Our target was a putative acetyltransferase from Vibrionaceae.

Target sequence: MTEFEKMQQGMPYSPADPELTQFRYASRRLCQQFNSIDPADVDAHEMVITKLFAIRGKGVVVEAPFTCSYGMNVNVGNNVAFGPNCTIIDSGHVEIGNNVLIGPGVGIYTITQSLLPLEVLDGELEISLPIIIGNNVVIGGNSVIKAGVSIGEGVVIEAGSVVEGDIEPFSVVSGNPAAVVRRLR

Starting minibinder sequence: MTLEEAIERVRARFRSVIRQILADGEPPEFILEIKDGEVIRRPPRDEDELIEFFVKEIAPKLLGRGLSPEEKEEVKQALKQVLEEEKRKHAAQ

The two are predicted to dock like this:
């Protein structure tokens, strides 16, 4: 199996692999381009996002600056907005539904250090776990979404939260670690 | 995530992409290839390649594991059904 296939399937993989490095450089170049475009040039920003993300719906707005590691592992539905300074580490898959608002400075990290055995860490291997964000979700600014998290439909994540576990639909969560503080249904 | 849950998510995502293609007339450029040491992007060549992309790349990513040949065929048939449903709905507009 190639390292790309291992990464794709959630198996331990070497990020130092030349093919993966080329993919990350391609993403970095697109992000550099995106972040250097005049803020008023909406069409140019949209063109770069279309090349960067694997699947993108309509009405996707990303405010610069923005960074992602691969881009090709990010799927985004319709009517999704990212505030400035968001980071997506998409070594694992990031699936984002429809009508999602992601506040400024949000980090979405599909890689986890706490799940790696010592020999994998010493051997320079990574493990990635997917992150799934449902429809009609609001993620408050400066929140962190950790690897393997599934966020249900209609969830509100208050600003500054660290989400490390699955969140049932129609919940409001807050804190580090984030916990349910209210149910909307 | 169970295979059933993953299939439902793959179906939903595929449906959204098909609706976008039918509305815009242009498939997105989400197939990545490395040619001569460079990363290039292109649209799927046809409906079969679009389906294979979802079976080989999207479904395993959602599951966090590879699919057996039987699982791949199950996903493939589910996506073919979505494609025919959306084409039928679009033709009726």
């Amino acid at each position: 199996m190639t390292e790309f296939e291992k990464m794709q399937q959630g198996m331990p993989y070497s990020p130092a692999d030349p093919e993966l490095t080329q993919f990350r450089y391609a993403s970095r170049r697109l992000c550099q381009q995106f972040n250097s475009i005049d803020p008023a040039d909406v069409d140019a920003h949209e063109m770069v996002i279309t090349k960067l993300f694997a699947i993108r719906g309509k009405g996707v707005v990303v405010e610069a600056p923005f960074t992602c590691s691969y881009g090709m592992n990010v799927n985004v539905g319709n009517n999704v907005a990212f505030g400035p300074n968001c980071t997506i580490i998409d070594s694992g898959h990031v699936e984002i539904g429809n009508n999602v608002l992601i506040g400024p400075g949000v980090g979405i990290y599909t890689i986890t250090q706490s799940l790696l055995p010592l020999e994998v860490l010493d051997g320079e291997l990574e493990i990635s776990l997917p992150i799934i964000i449902g429809n009609n979700v609001v993620i408050g600014g400066n929140s962190v979404i950790k690897a393997g998290v599934s966020i249900g439909e209609g969830v509100v994540i208050e600003a500054g939260s660290v989400v490390e576990g699955d969140i049932e639909p129609f919940s409001v969560v807050s804190g580090n670690p984030a916990a349910v503080v209210r149910r909307l249904r | 995530m169970t295979l059933e849950e993953a299939i439902e998510r793959v179906r939903a995502r595929f449906r959204s992409v098909i609706r976008q293609i039918l509305a815009d007339g242009e498939p997105p450029e989400f197939i990545l290839e490395i040619k001569d040491g460079e990363v290039i992007r292109r649209p799927p060549r046809d409906e079969d390649e679009l389906i294979e992309f979802f079976v080989k790349e999207i479904a395993p990513k959602l599951l966090g594991r590879g699919l057996s040949p039987e699982e791949k065929e199950e996903v493939k048939q589910a996506l073919k059904q979505v494609l025919e449903e959306e084409k039928r709905k679009h033709a009726a507009q």

Every structure and every verdict on binding here came from computation, with no experimental measurement behind it.

## Round 1: I31V

We began with I31V, in the binder's first strand, and it underperformed the starting design in silico. I31 had made no consistent contact with the target, yet with valine, just one carbon smaller, the binder could not be placed with confidence. The contacts did not explain this, and the starting design remained the incumbent.

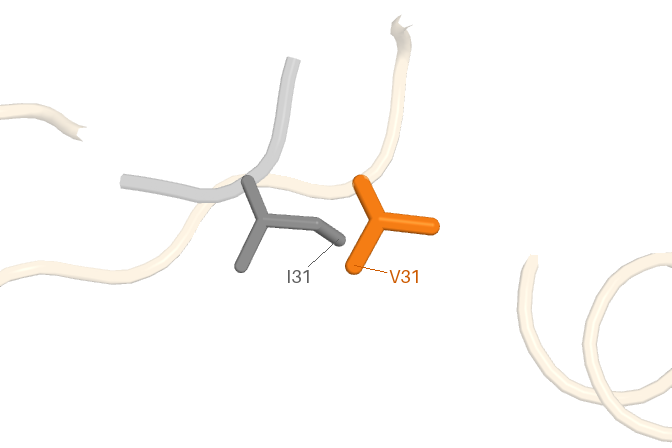
I31V, with the old side chain in gray and the new in orange; target residues, blue in close-ups, lie too far away to appear here. In every panel, a dashed line is a polar contact in that particular model; some don't hold up in repeat predictions, and the text doesn't count them.

## Round 2: E57T

E57T, in the second helix, also underperformed in silico. The glutamate had only grazed target Q8, but the threonine variant had no reliable predicted placement. Threonine branches close to the backbone and tends to suit helices less well, so the cost may have arisen within the binder.

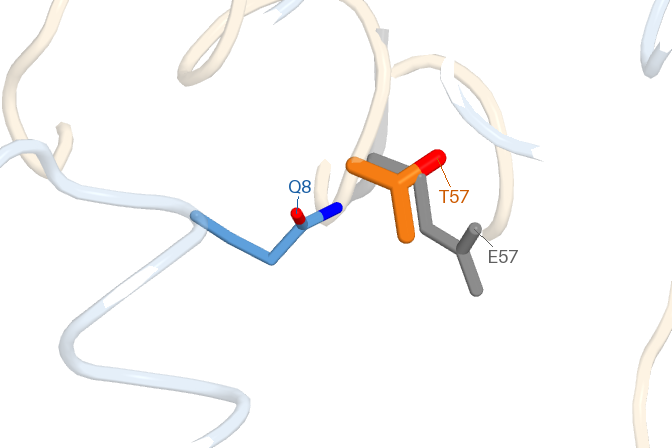
E57T beside target Q8.

## Round 3: R41Y

Next came R41Y, in the second strand, which underperformed the incumbent in silico by a wide margin. R41 had rested against target K51 and hydrogen-bonded to its backbone. With tyrosine, no convincing complex emerged. A rigid ring probably could not reach that backbone the way a long, flexible arginine had.

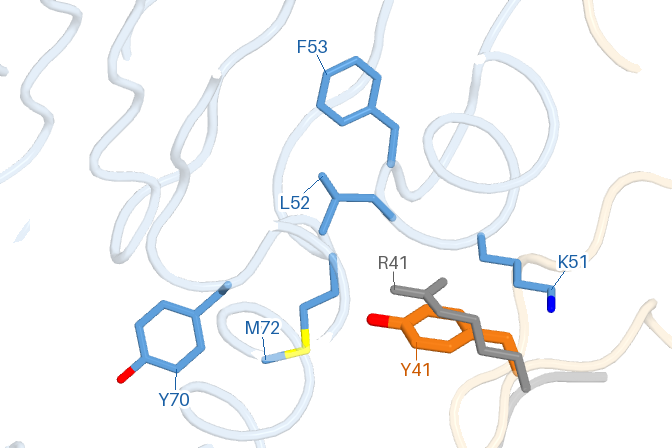
R41Y overlaid on the earlier pose, with target K51, L52, F53, Y70 and M72.

## Round 4: R41V

At the same position, R41V underperformed heavily in silico. Valine is short and has no side-chain hydrogen-bond donor, so it could not replace arginine's bond to the backbone of target K51. The binder's placement again became uncertain, suggesting that tyrosine's bulk had not been the whole problem.

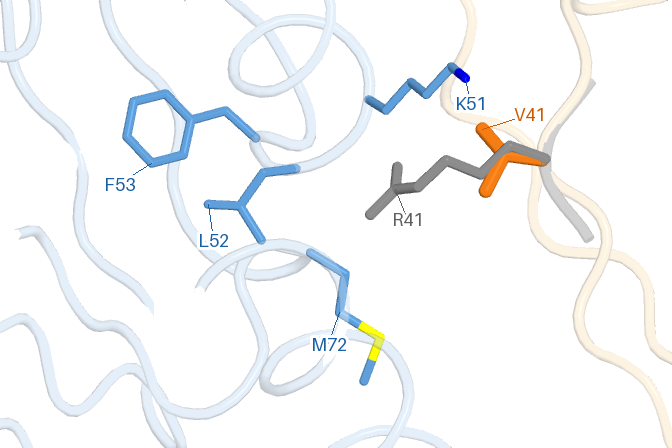
R41V overlaid on the earlier pose, with target K51, L52, F53 and M72.

## Round 5: G66Q

G66Q, in the loop after the second helix, underperformed in silico. The glycine had sat at the fringe of target Q9, and the glutamine variant yielded no dependable complex. Glycine allows backbone angles that other residues resist, and this loop may have needed that freedom.

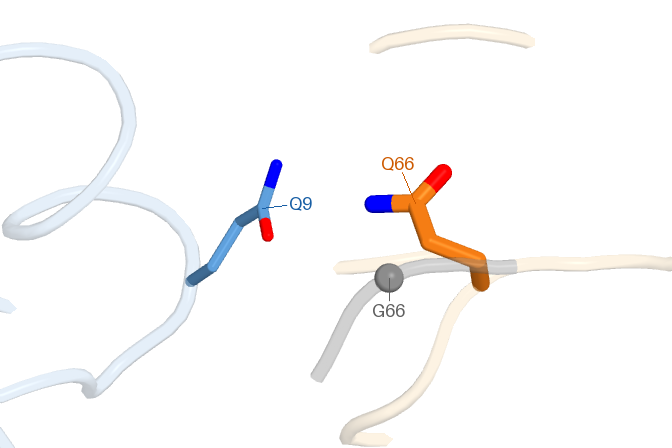
G66Q beside target Q9.

## Round 6: R41F

Back in the second strand, R41F underperformed the incumbent severely in silico. Phenylalanine offered a nonpolar surface but no donor for the backbone of target K51, and the binding arrangement was left unresolved. Together with tyrosine and valine, it suggested that hydrophobic contact could not stand in for this arginine.

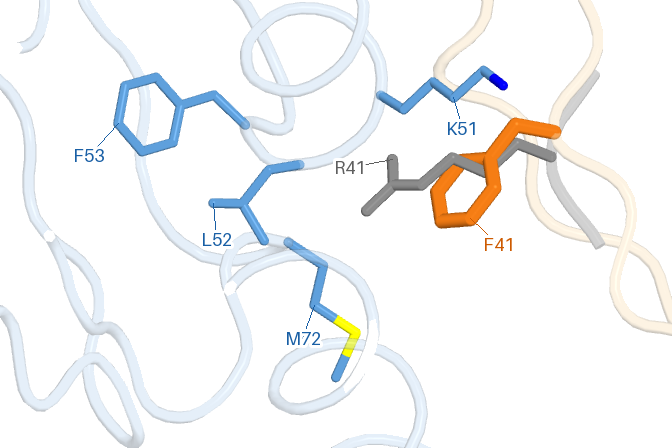
R41F overlaid on the earlier pose, with target K51, L52, F53 and M72.

## Round 7: F30M

F30M, in the loop before the first strand, outperformed the incumbent in silico by a wide margin. Phenylalanine had leaned on target A54, whereas methionine lay against target I55, which binder R13, V17 and F54 had contacted from the start. A flexible nonpolar chain plausibly fitted this cluster better than a rigid ring. F30M was carried forward.

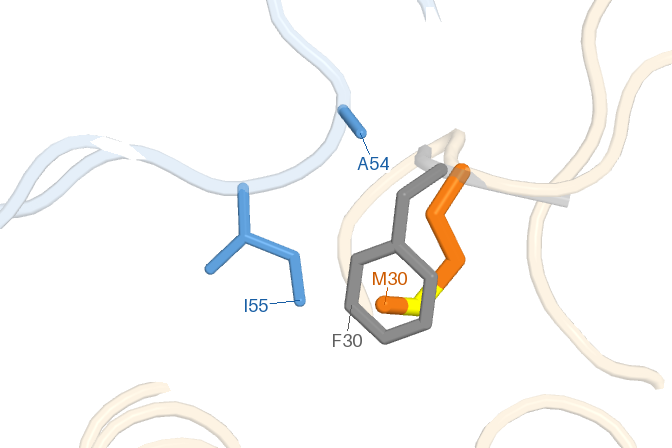
F30M with target A54 and I55.

## Round 8: F54I

With F54I, in the second helix, the design greatly underperformed the new incumbent in silico. Binder F54 had nestled against target I55, and without its ring the complex could not be modelled with confidence. Since isoleucine is hydrophobic too, the position seemed to depend on phenylalanine's size or shape.

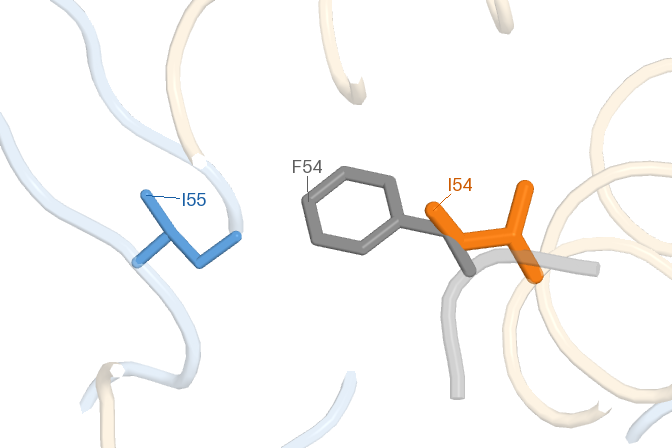
F54I beside target I55.

## Round 9: G64Q

G64Q, in the loop after the second helix, outperformed the incumbent in silico. Glycine had only skimmed target Q8, Q9, G10 and P130, while glutamine had the length to settle against target L129 and P130.

Elsewhere, binder R41 gained a hydrogen bond to the backbone of target L52, and the backbone of binder G66 gained one to target Q9. Binder M1 and L62 lost contact with target I132 and E95, respectively. The added reach and bonds apparently outweighed those losses, and the incumbent became F30M/G64Q.

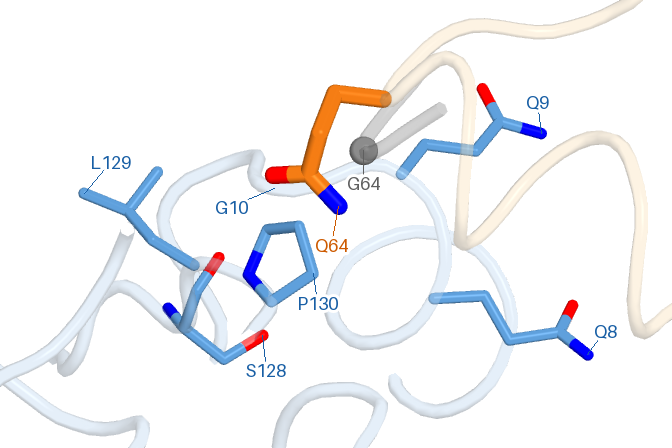
G64Q among target Q8, Q9, G10, S128, L129 and P130.

## Round 10: R13I

In the first helix, R13I roughly matched the incumbent in silico. Consider what arginine had supplied: contact with target I55 and N75, a salt bridge to E95 and a hydrogen bond to the backbone of I96. Isoleucine made only glancing contacts, and the binder also lost the bond from R41 to target L52 and the contact from F54 to target I55.

However, binder R9, a helical turn away, took up a salt bridge with target E95, which may have compensated. The edit was not kept.

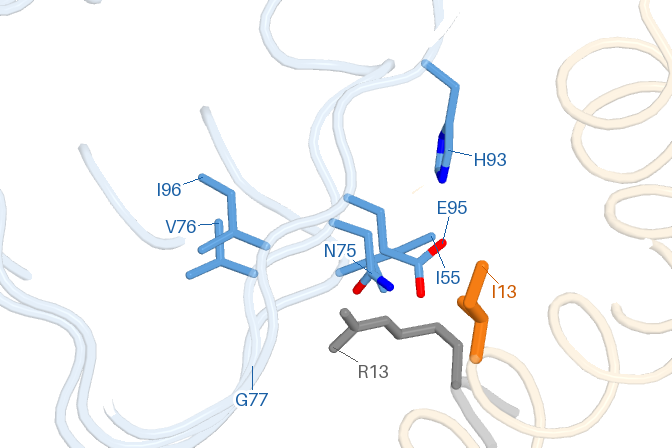
R13I with target I55, N75, H93, E95 and I96.

## Round 11: F54D

F54D, in the second helix, underperformed sharply in silico. A short, charged side chain replaced the ring that had covered target I55, and no trustworthy placement was found. Burying aspartate against a nonpolar residue is generally costly, but given the isoleucine result, losing the ring was the likelier common cause.

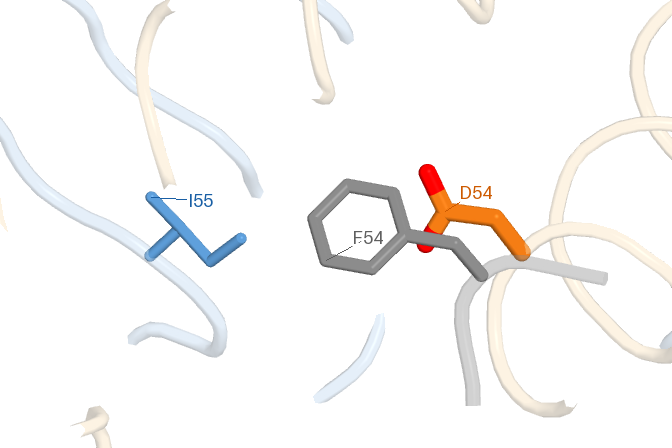
F54D beside target I55.

## Round 12: Q64R

The loop edit Q64R underperformed the incumbent in silico, and by a lot. Arginine lay against target L129 and P130 just as glutamine had, so the contacts offered no explanation. Its extra length or positive charge may have been unwelcome there.

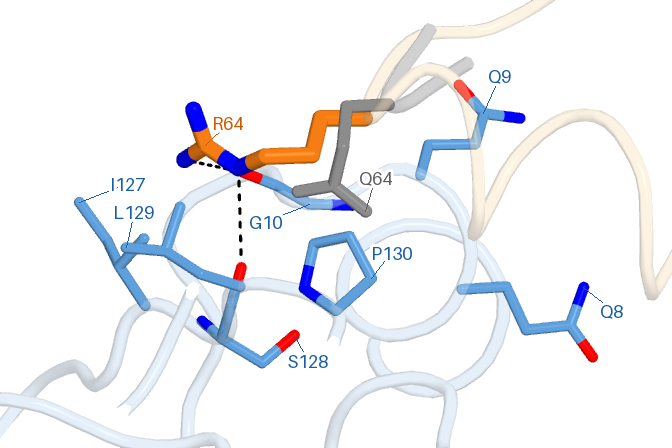
Q64R with target Q8 to G10 and I127 to P130.

## Round 13: R65G

One residue along, R65G also underperformed heavily in silico. Both arginine and glycine merely brushed target Q9. Binder E57 lost contact with target F4, while binder M1 regained target I132, and binder K61 and Q64 formed hydrogen bonds to the backbones of target M72 and S128, respectively.

Those changes did not account for so large a drop. Perhaps a glycine next to binder G66 made the loop too mobile.

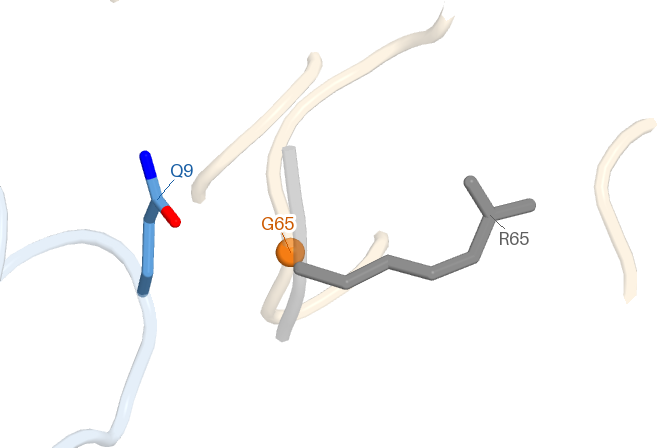
R65G beside target Q9.

## Round 14: E29A

E29A, in the loop before the first strand, far outperformed the incumbent in silico. Glutamate had made only marginal contact with target K51, and alanine made equally little with A54 and I55. The interesting changes were around it. Binder P28 formed a backbone-to-backbone hydrogen bond with target R56, binder Q20 met target K58, and binder M30 shifted from target I55 to T50. Meanwhile, binder R13 and I34 let go of target N75 and Q22, respectively.

One reading was that trimming a charged side chain let the loop sit more snugly on the target. The incumbent became E29A/F30M/G64Q.

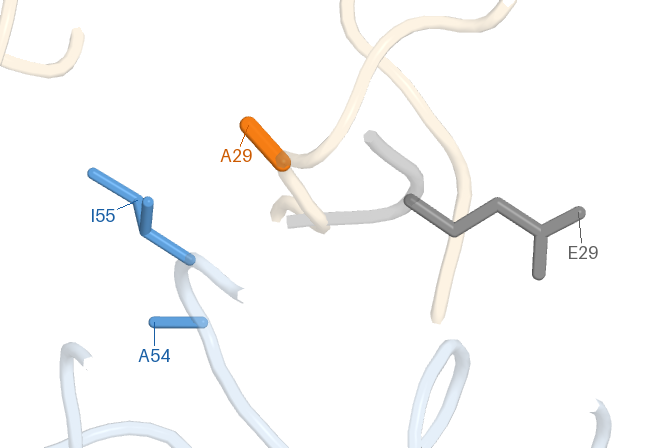
E29A near target A54 and I55, with the old binder overlaid on the new pose.

## Round 15: L62E

L62E, in the second helix, underperformed in silico. Leucine had rested on target H93. Glutamate hydrogen-bonded to that histidine but brought its negative charge close to target E95, and binder Q64 lost contact with target Q9. The repulsion probably cost more than the new bond returned.

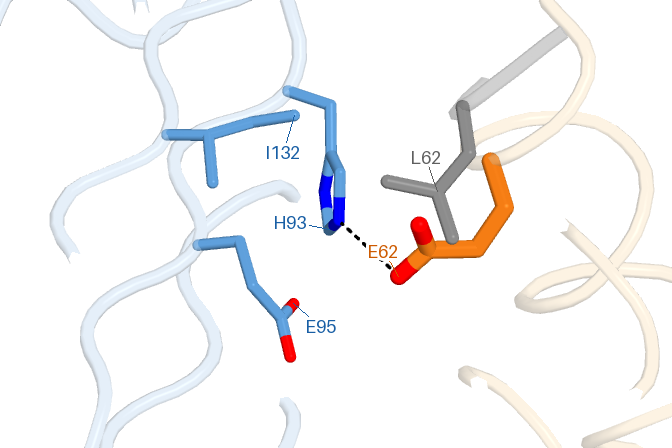
L62E with target H93, E95 and I132.

## Round 16: R41Q

R41Q, in the second strand, underperformed the incumbent substantially in silico. By then, arginine lay along target L30 and K51 and hydrogen-bonded to the backbones of K51 and Y70. Glutamine kept only the interactions with K51.

The contacts that binder Q20, P28 and M30 had gained with E29A also disappeared, although M30 returned to target I55 and binder R13 engaged target N75 and the V76 backbone. All the replacements suggested that position 41 needed arginine's combination of reach and hydrogen-bond donors, and possibly its charge.

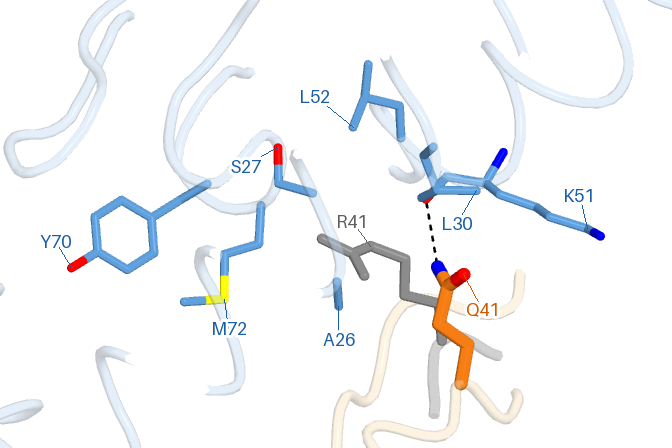
R41Q with target L30, K51, L52, Y70 and M72.

## Round 17: D24Y

In the first helix, D24Y underperformed in silico by a large margin. Aspartate had formed a salt bridge with target K58, which neutral, bulky tyrosine could not reproduce, and the variant had no clear predicted position on the target. That charge pair likely helped secure this part of the interface.

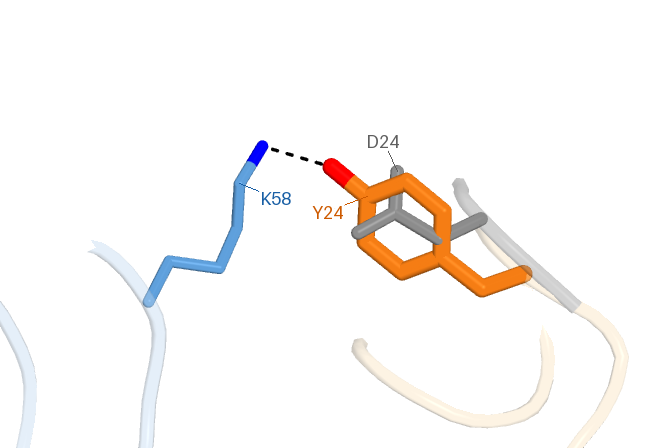
D24Y beside target K58.

## Round 18: V39F

V39F, in the second strand, underperformed the incumbent in silico. Valine had fitted against Q22, F23 and A26 on a target helix. Phenylalanine spread further, across target F23, A26, S27, L30 and M72. New hydrogen bonds joined the binder's G37 backbone to target R29, and binder R41 to the target's L52 backbone.

But binder P28 lost its backbone bond to target R56, and binder M30 left target T50 and K51 for I55. The larger ring seemed to gain local contact at the expense of that loop's fit, and the edit was dropped.

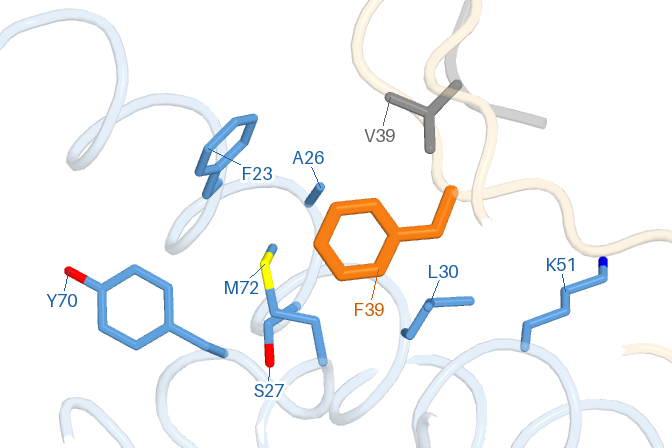
V39F with target F23, A26, S27, L30 and M72, the old binder overlaid on the new pose.

## What the predictions favored

The best design overall was E29A/F30M/G64Q, which far outperformed the start in silico and had a confidently predicted interface.

Final sequence: MTLEEAIERVRARFRSVIRQILADGEPPAMILEIKDGEVIRRPPRDEDELIEFFVKEIAPKLLQRGLSPEEKEEVKQALKQVLEEEKRKHAAQ

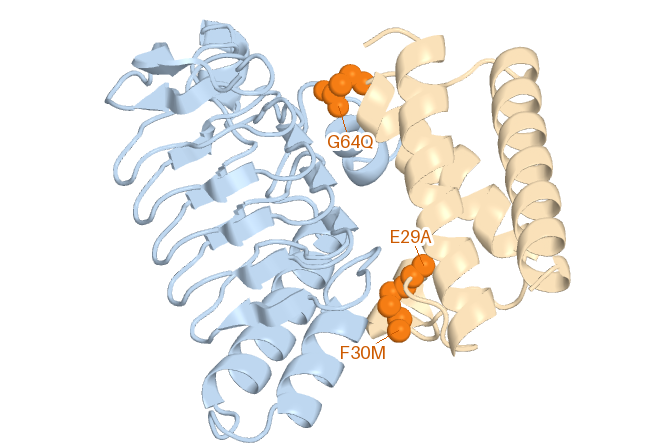
The whole final complex, with the target in pale blue, the binder in pale orange and the E29A/F30M/G64Q side chains as orange spheres.

So what did this target want? The predictions favored nonpolar cover for target I55, supplied by binder V17, F53 and F54, with the ring at 54 preferred to either replacement. Binder L32, I34 and V39 covered another patch around target F23, where compact valine did better than phenylalanine at 39.

Around those patches, they favored arginine at binder position 41, reaching the backbones of target K51 and Y70, and aspartate at 24, facing target K58. Binder K61 hydrogen-bonded to target M72 and N73 but was never varied. Binder R13 appeared replaceable, perhaps because R9 could pair with target E95 instead.

In the binder's loops, predicted binding was best with small alanine at 29, flexible methionine at 30 and neutral glutamine at 64. The predictions argued against a negative charge at 62, near target E95, and against arginine at 64. They also favored keeping binder I31, E57, R65 and G66, since sparse contact with the target had not made those positions safe to edit.